Mutations in a minibinder modelled against a periplasmic heavy metal sensor

The binder covers a largely helical surface of its target, a periplasmic heavy metal sensor from a Flavobacteriales bacterium. Two helical stretches and the loop between them present nonpolar side chains interspersed with polar and charged ones, many of them basic. The binder, a 66-residue miniprotein, meets this surface with its second and third helices.

Target sequence: MKNILKSVVASLMLITALGMHAQEGVELTKVHPDIAKYTELYELSEEQVEELTTIYSETTEKGTKVEEQMKVTQLKHRETIKSATPSERQKMKSEVDALAQERQKIKMEREQRMLSILNEEQLAIHKRSQAKQSSTLRKEAVKAPE

Starting binder sequence: DDDDDEEDDEAFKSRIRKKIALLKKVKKESPEEAEKLLDKILAEIVENAPSPMAYMEVFQEALAAQ

Predicted structure:
């Protein structure tokens, strides 16, 4: 499984690099496996696929910036953690919490923007899919003895 | 075990979460020893997290446990 994903990612990165530099009309099959999944599930139109691709591109860019900030934060904490006072550790926690909140906001933005491009029939499919997921999770939780 | 070459995010988080569970037990018996253990856990997280996302998750969890 991991080897298959690495091959797919390598192929997509190569295509993206060439397409991005040559044309702005890069093939839509590249960006994210979720787009292919949602296209099939909701039977998205070509215009909806283009809109979803833009949503994913923009939110991926935001997510990448948060990951870069978290890496910088981790490196800063690495230099100071051994000598950190309890007050300094609380500050470190606040810094991590702020980035985690930003990541959650990006996740919520992606979902809300995706839902906004769906028509009524597609949204009904989404709601049924979510209800089925919730029922499955509830059944798994009930299997644990009380 | 000796699978360090393949410790991905999930394996790392699982290993740290076991240490956090131990921290919670030690905290009930000796706050001083719990503080020493927390220092080691935090240092390990900062030094060894395989990704920024794994770092974020278990760093938050460790500090919430103190």
């Amino acid at each position: 499984m991991k080897n298959i994903l690495k091959s797919v990612v390598a192929s997509l990165m190569l295509i993206t690099a060439l397409g991005m530099h040559a044309q702005e009309g890069v093939e839509l099959t590249k960006v994210h496996p979720d787009i292919a999944k949602y296209t099939e599930l909701y039977e998205l139109s070509e215009e909806q696929v283009e809109e979803l691709t833009t949503i994913y591109s923009e939110t991926t860019e935001k997510g990448t910036k948060v990951e870069e900030q978290m890496k910088v934060t981790q490196l800063k904490h690495r230099e100071t953690i051994k000598s950190a006072t309890p007050s300094e550790r609380q500050k470190m926690k606040s810094e991590v919490d702020a980035l985690a909140q930003e990541r959650q906001k990006i996740k919520m933005e992606r979902e809300q923007r995706m839902l906004s491009i769906l028509n009524e029939e597609q949204l009904a499919i989404h709601k049924r899919s979510q209800a089925k997921q919730s029922s499955t999770l509830r059944k798994e939780a009930v299997k644990a003895p009380e | 075990d000796d699978d360090d070459d393949e410790e991905d995010d999930e394996a790392f988080k699982s290993r740290i979460r076991k240490k956090i569970a131990l921290l919670k037990k030690v905290k009930k018996e000796s706050p001083e020893e719990a503080e020493k253990l927390l220092d080691k856990i935090l240092a390990e997280i900062v030094e060894n997290a395989p990704s920024p996302m794994a770092y974020m998750e278990v760093f938050q969890e460790a500090l919430a446990a103190q």

In the starting model, binder helix 2 lies against target Q74, H77, R78, I81 and R89, while helix 3 runs from target E67, M70 and R103 past V96 and D97 to M92 and K93. Every structure and binding outcome described here comes from prediction, and none has been measured. Each trial mutates the best design so far and is compared with it, and mutations are carried forward only where stated. Mutated residues always belong to the binder.

1. L63P replaces a helix 3 leucine that rests against target K93. In the prediction, the variant looks like a far worse binder than the starting design. It cannot be placed reliably on the target, so its contacts are unknown. Proline lacks the amide hydrogen needed for helical hydrogen bonding, and it probably distorts the end of helix 3 as well as removing the leucine's packing.

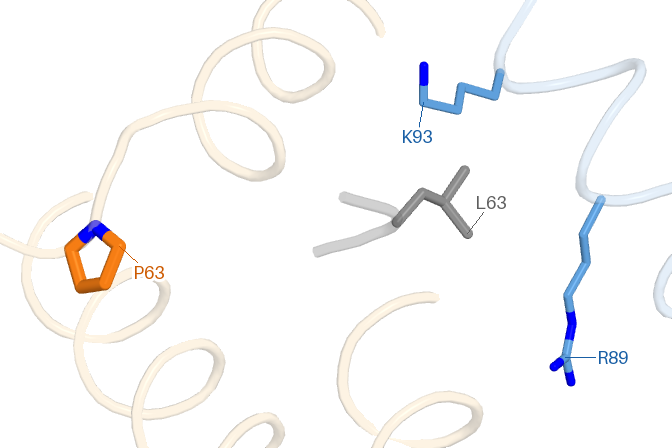
L63P superimposed on the earlier pose near target R89 and K93, with the old side chain gray, the new one orange and target residues blue. In every panel, a dashed line is a polar contact in that particular model; only those that persist from model to model count as bonds in the text.

2. L42M changes a helix 2 leucine that packs against target I81 and R89. In this binder, the mutation is predicted to reduce binding. Methionine loses I81 and only grazes R89. Both side chains are nonpolar, so shape is the likely difference, with branched leucine fitting beside the target's loop better than a flexible, unbranched chain.

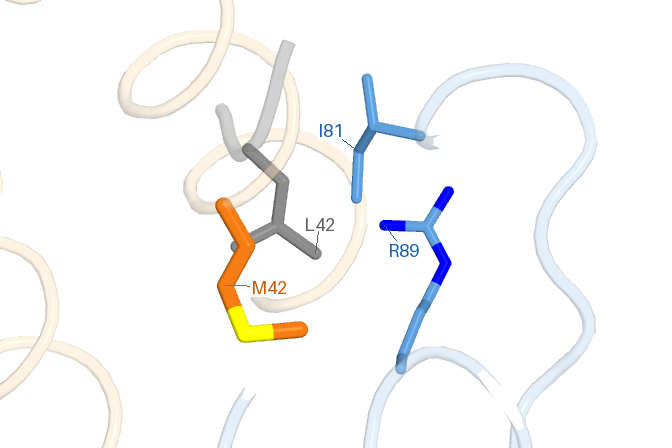
L42M with target I81 and R89.

3. L42Q/E47A/A49S alters the same leucine, a helix 2 glutamate lying against target R78, and a loop alanine that brushes target Q74. Built from the starting design, the variant is expected to be much the weaker binder. No dependable arrangement of the complex emerges. A polar amide beside target I81 and the loss of an acid near target R78 could both be costly, but their effects cannot be separated.

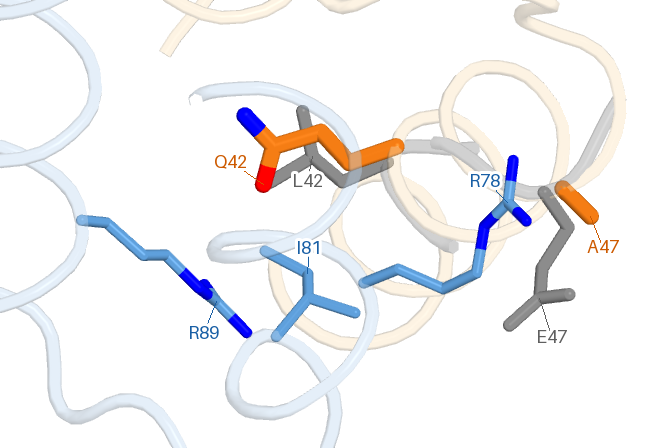
L42Q and E47A superimposed on the earlier pose, with target R78, I81 and R89.

4. D39M replaces a helix 2 aspartate that forms a salt bridge with target R89. As modelled, the variant looks like a better binder than the starting design, and D39M is carried forward. Methionine packs against the same arginine. Arginine offers a hydrocarbon stem as well as a charge, and since binder E35 already pairs with that charge, nonpolar packing may be worth more here than another acid.

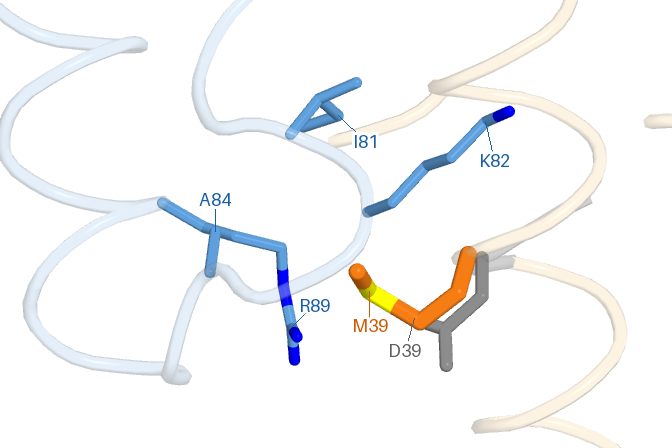
D39M with target I81, K82, A84 and R89.

5. Q60R changes a helix 3 glutamine that touches target V96 and hydrogen-bonds to target D97. The mutation boosts predicted binding and is kept. Arginine retains the V96 contact, forms a salt bridge with D97, and lies against both D97 and A100 of the target. The gain plausibly comes from combining a complementary charge with a chain long enough to pack along the target helix.

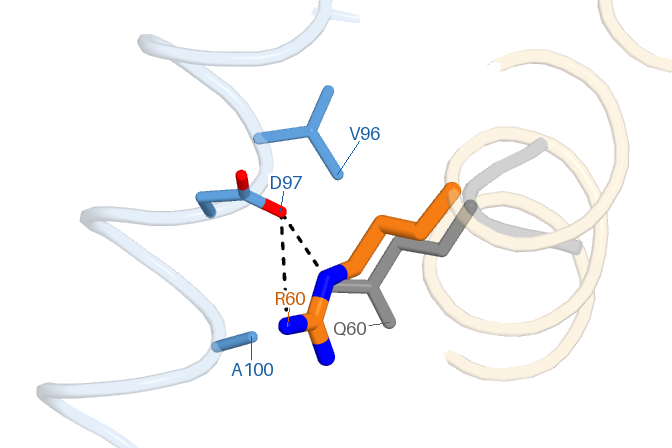
Q60R with target V96, D97 and A100.

6. E35M replaces the helix 2 glutamate that is salt-bridged to target R89. Made from the D39M/Q60R design, the variant is predicted to be by far the weaker binder. Its position on the target is uncertain. Exchanging an acid for methionine helps at position 39, but here it removes the remaining charge partner of target R89, which suggests that this arginine is best met by an acid and nonpolar packing together.

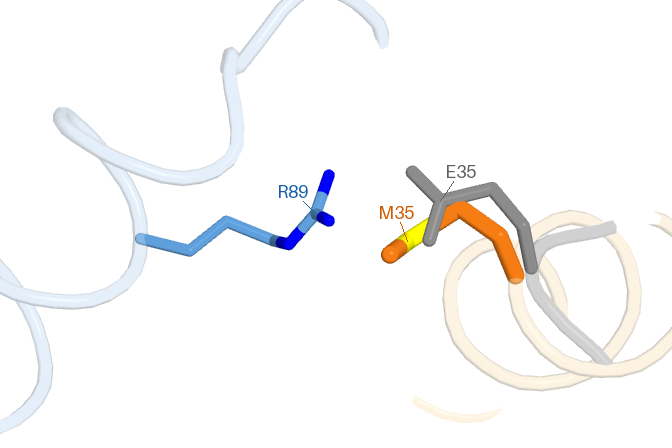
E35M superimposed on the earlier pose, beside target R89.

7. R60L substitutes leucine for the arginine that pairs with target D97 and contacts target V96 and A100. The modelled variant looks like a much worse binder than the best design so far. It finds no well-defined placement. Although leucine suits a helix and has nonpolar neighbours available, it can offer D97 neither a salt bridge nor a hydrogen bond, and that is the likely cost.

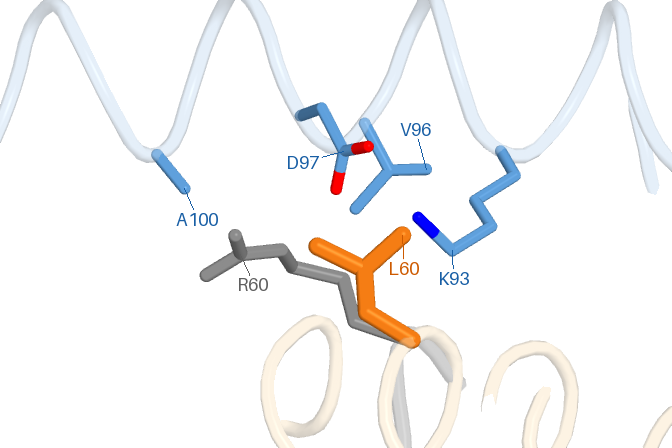
R60L superimposed on the earlier pose, with target K93, V96, D97 and A100.

8. L38N/E47D/A49I changes a helix 2 leucine that grazes target R89, the glutamate now salt-bridged to target K82, and the loop alanine just touching target Q74. Together the mutations sharply reduce computed binding. Binder N38 has no stable contact, D47 keeps the salt bridge, and I49 meets target R78, while binder M53 loses target M70. These modest changes do not readily explain so large a decline.

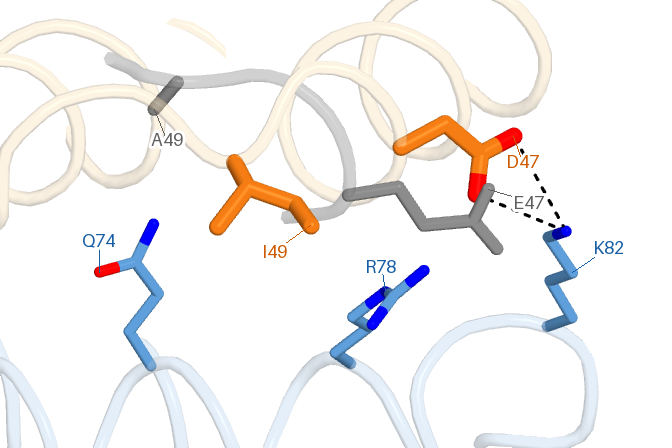
E47D and A49I with target Q74, R78 and K82.

9. M53F replaces a methionine near the start of helix 3 that contacts target E67, M70 and R103. Built from the best design so far, the variant is predicted to be neither stronger nor weaker, and it is not adopted. Phenylalanine stays against E67 and R103 but loses M70. Those long, flexible target side chains may accommodate nonpolar partners of several shapes.

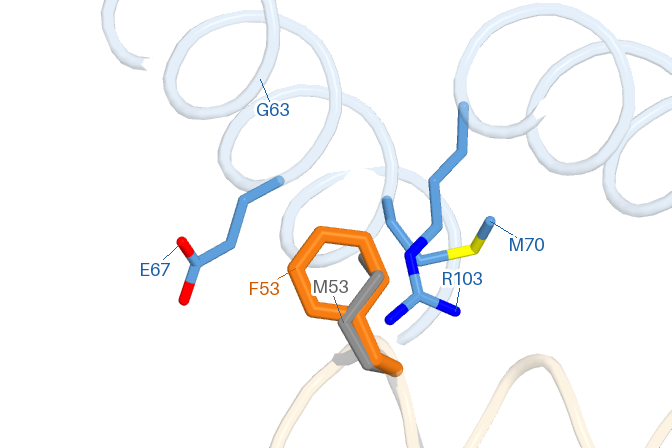
M53F with target G63, E67, M70 and R103.

10. A43D/M53I/M56V changes that methionine again, along with a helix 2 alanine skimming target I81 and a helix 3 methionine set against target M70, V96, A100 and R103. The variant looks like a better binder in the prediction, and all three mutations are carried forward. Binder D43 lightly touches target I81 and K82, I53 contacts target E67 and R103, and V56 keeps target M70, V96 and A100. Binder E47 loses its bridge to target K82, and binder R60 loses target V96. Compact side chains may seat helix 3 better, or the new acid may suit its basic surroundings, but no single mutation can be credited.

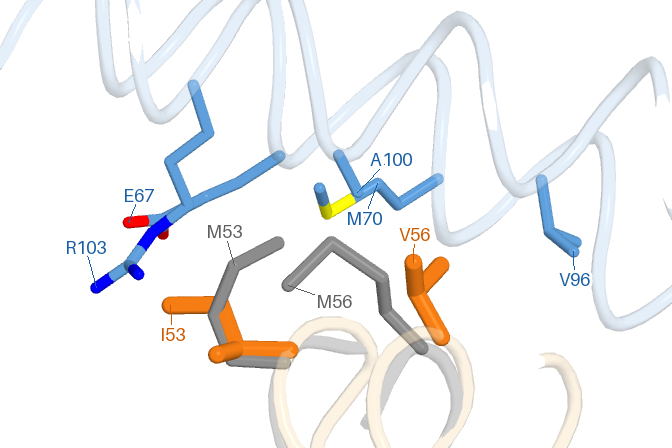
M56V and M53I with target E67, M70, V96, A100 and R103.

11. D1E/S51Y/R60E alters the N-terminal aspartate, which has no regular target partner, a loop serine brushing target Q74, and the arginine that bridges to target D97 and touches A100. In this binder, the combination is expected to reduce binding greatly. Neither E1 nor Y51 engages the target steadily, and binder I53 loses target E67. Binder E60 forms a salt bridge with target K93 but also sits close to the negative D97. That repulsion is a likely contributor, despite the new ion pair.

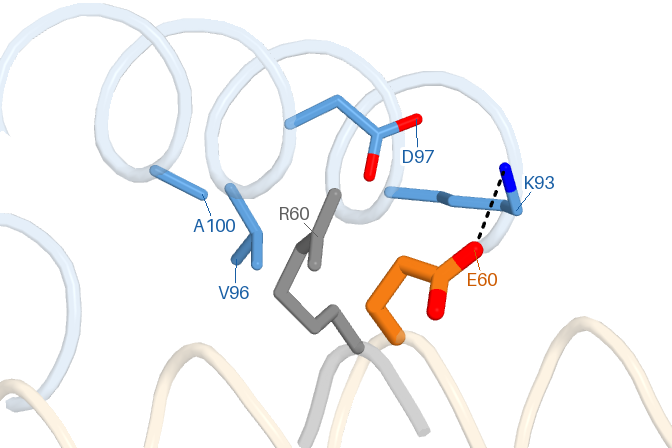
R60E with target K93, V96, D97 and A100.

12. F59H/R60N/A64E lies entirely in helix 3, where the phenylalanine packs against target I81, M92 and V96, the arginine engages target D97 and A100, and the alanine grazes target K93. Derived from the best design so far, the variant is computed to be much the weaker binder. Histidine keeps only V96, asparagine touches V96 and hydrogen-bonds to D97, and glutamate pairs with K93 while approaching D97. Reduced packing and a less favorable charge balance around target D97 may both contribute.

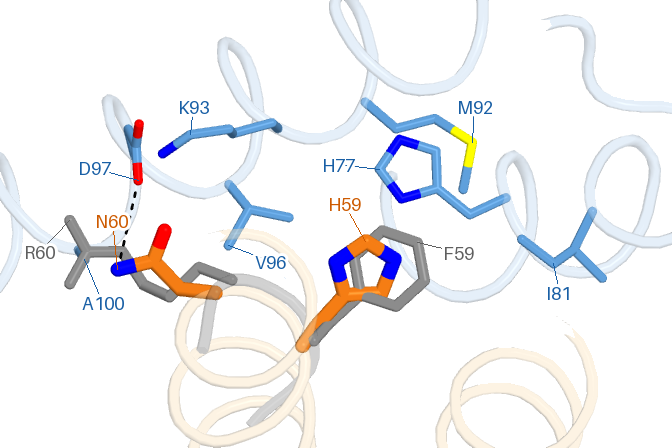
R60N and F59H with target H77, I81, M92, K93, V96, D97 and A100.

13. Y55R replaces a helix 3 tyrosine that leans on target Q74 and hydrogen-bonds to target H77. By prediction, the variant looks like a far worse binder than the best design so far. The modelled complex is too uncertain for its contacts to be interpreted. Arginine probably substitutes poorly for the ring, and it brings a positive charge into the middle of a partly nonpolar, already basic site.

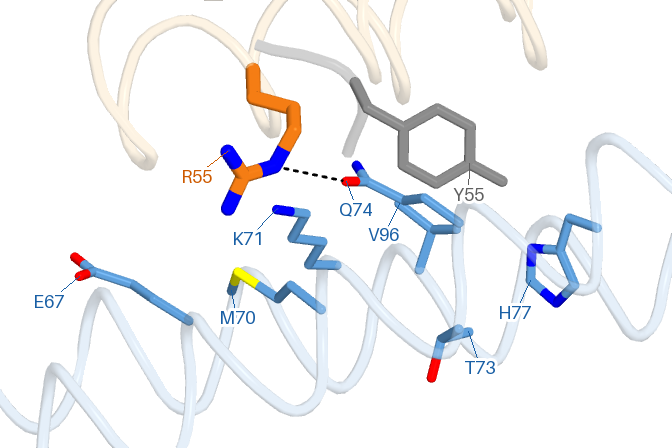
Y55R with target E67, M70, K71, T73, Q74, H77 and V96.

14. A49S/S51Y/Y55H changes the same tyrosine and the two loop residues that lightly touch target Q74. These mutations strongly reduce modelled binding. Binder S49 and H55 have no consistent contacts, and Y51 only just reaches target E67. Binder V46 also loses its backbone hydrogen bond to target R78 and its packing with target I81. The smaller, more polar histidine may fail to fill the tyrosine's place, although the loop mutations could also disturb the neighbouring helices.

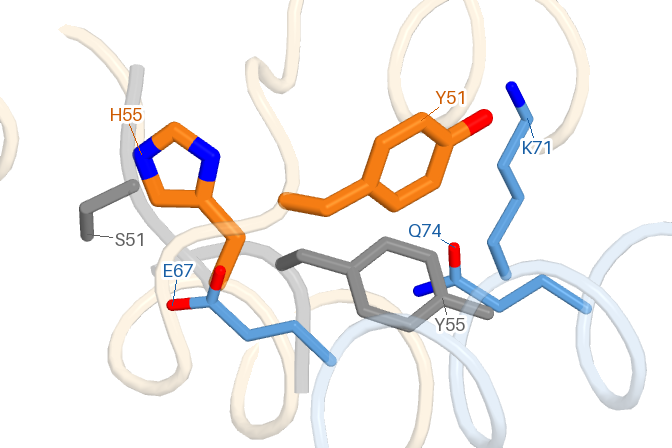
Y55H and S51Y with target E67, K71 and Q74, the old binder superimposed on the new pose.

15. F59R replaces the phenylalanine that lies among target I81, M92 and V96. The variant is built from the best design so far and is predicted to bind far more weakly. No trustworthy bound arrangement is obtained. A reasonable inference is that these nonpolar neighbours cannot compensate a charged group for the water it would shed on binding.

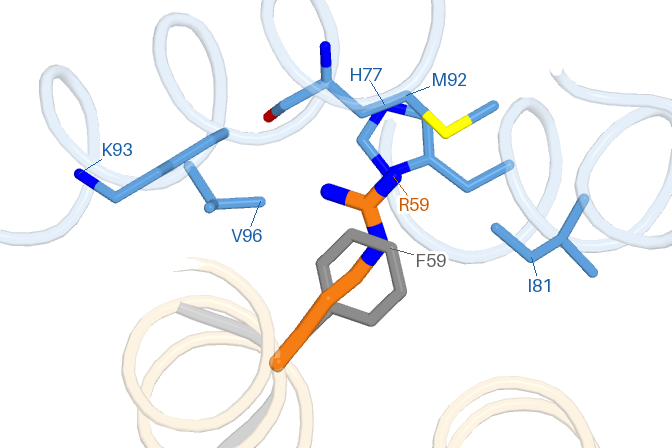
F59R superimposed on the earlier pose, with target H77, I81, M92, K93 and V96.

16. D1E/L42Q/E47R changes the unengaged N-terminal residue, the leucine against target I81 and the glutamate against target R78. The computed variant looks like a much worse binder than the best design so far. Binder E1 remains unengaged, Q42 leaves I81 and merely brushes target R89, and R47 makes a backbone hydrogen bond to R78 but lies near the positive target K82. Binder R60 regains target V96, while binder L63 loses target R89. Lost nonpolar packing at position 42 and repulsion at 47 are both plausible causes.

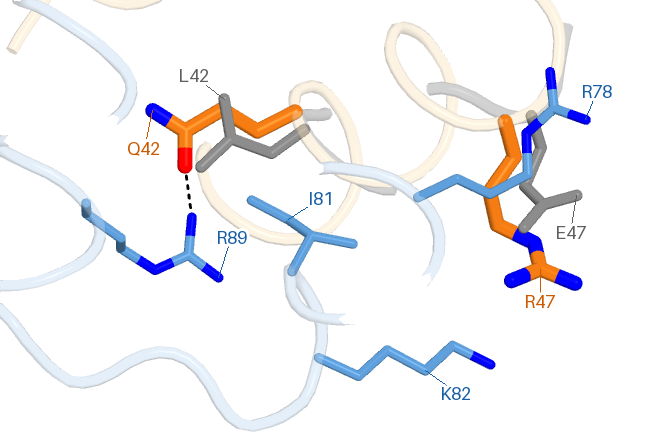
L42Q and E47R with target R78, I81, K82 and R89.

17. D43E lengthens the helix 2 acid that makes glancing contact with target I81 and K82. In this binder, the mutation leaves predicted binding essentially unaltered, and aspartate is retained. Glutamate packs against K82, and binder M39 gains both I81 and K82, but binder V46 loses I81. With the charge conserved, contacts around the target's loop seem to be redistributed without net benefit.

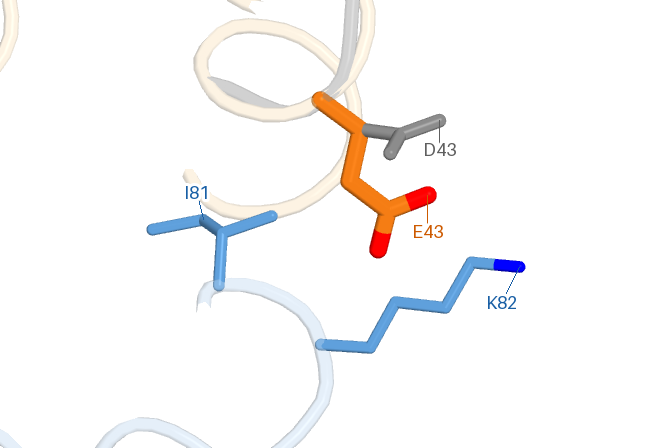
D43E with target I81 and K82, the old binder superimposed on the new pose.

18. V56E/L63R/A64L alters helix 3 at the valine contacting target M70, V96 and A100, the leucine against target R89 and K93, and the alanine at the edge of K93. Relative to its parent, the variant is expected to be much the weaker binder. Its placement on the target is unresolved. Glutamate would face a nonpolar patch and arginine would face basic residues, so either mismatch could be responsible.

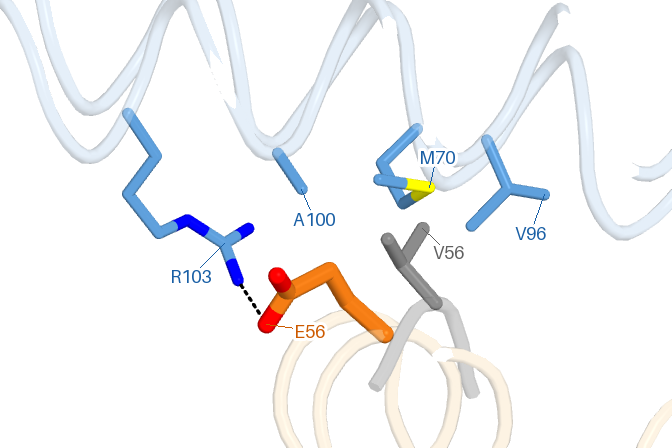
V56E with target M70, V96, A100 and R103.

19. A11L/Y55F/F59Q changes a helix 1 alanine with no lasting target contact, the tyrosine that touches target Q74 and hydrogen-bonds to H77, and the phenylalanine against target I81, M92 and V96. In the prediction, the variant looks like a better binder than the best design so far, and all three mutations are kept. Binder L11 still has no steady contact, F55 packs against target T73, Q74, H77 and V96, and Q59 hydrogen-bonds to H77 while touching V96. Binder V46 exchanges target I81 for H77, binder E47 gains a salt bridge with target R78, and binder V56 reaches target L99. Positions 55 and 59 appear to trade roles, with glutamine taking over the hydrogen bond as the ring at 55 packs more broadly. None of these mutations is tested alone, so their cooperation remains an inference.

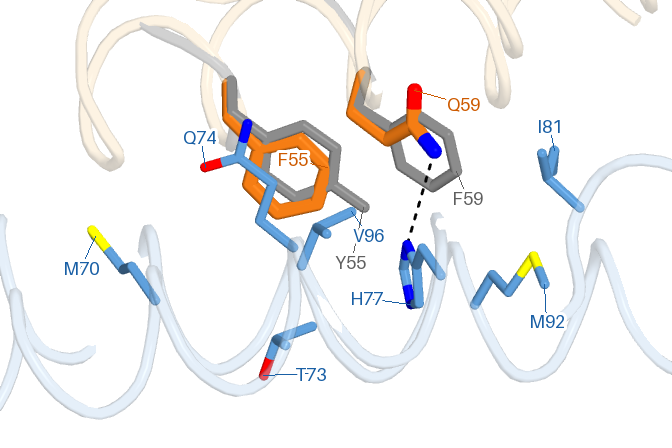
Y55F and F59Q with target M70, T73, Q74, H77, I81, M92 and V96.

The best design overall is that of trial 19, which carries A11L/D39M/A43D/M53I/Y55F/M56V/F59Q/Q60R. It is predicted to bind far better than the starting design, and its interface is modelled with confidence.

Final binder sequence: DDDDDEEDDELFKSRIRKKIALLKKVKKESPEEAEKLLMKILDEIVENAPSPIAFVEVQREALAAQ

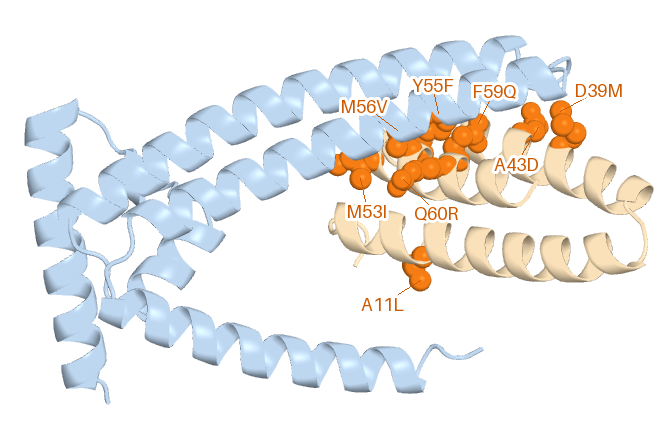
The whole final complex, with the target pale blue, the binder pale orange and side chains that differ from the start as orange spheres.

Along binder helix 2, the predictions favor acids interleaved with nonpolar side chains. Target R89 is best met by glutamate at position 35 and methionine at 39, and target I81 by leucine at 42, where even methionine does worse. In the best design, binder V46 packs against target H77 and R78, and acids at 43 and 47 face target K82 and R78, although the benefit of those acids is not isolated.

Along helix 3, the predictions favor a nonpolar residue at 53, where shape matters little, a nonpolar one such as valine at 56 against target M70, V96 and A100, and leucine at 63. They also favor an aromatic six-membered ring at 55 and an uncharged hydrogen-bond partner for target H77, best supplied here by binder F55 together with Q59. Arginine at 60, opposite target D97, has direct support from single mutations. The changes to avoid are proline in this helix, arginine at 55 or 59, and loss of the charge pairs at 35 and 60. On the less direct evidence of combined mutations, the predictions also disfavor a polar residue at 42, a charge at 56, and like charges beside target K82 or D97.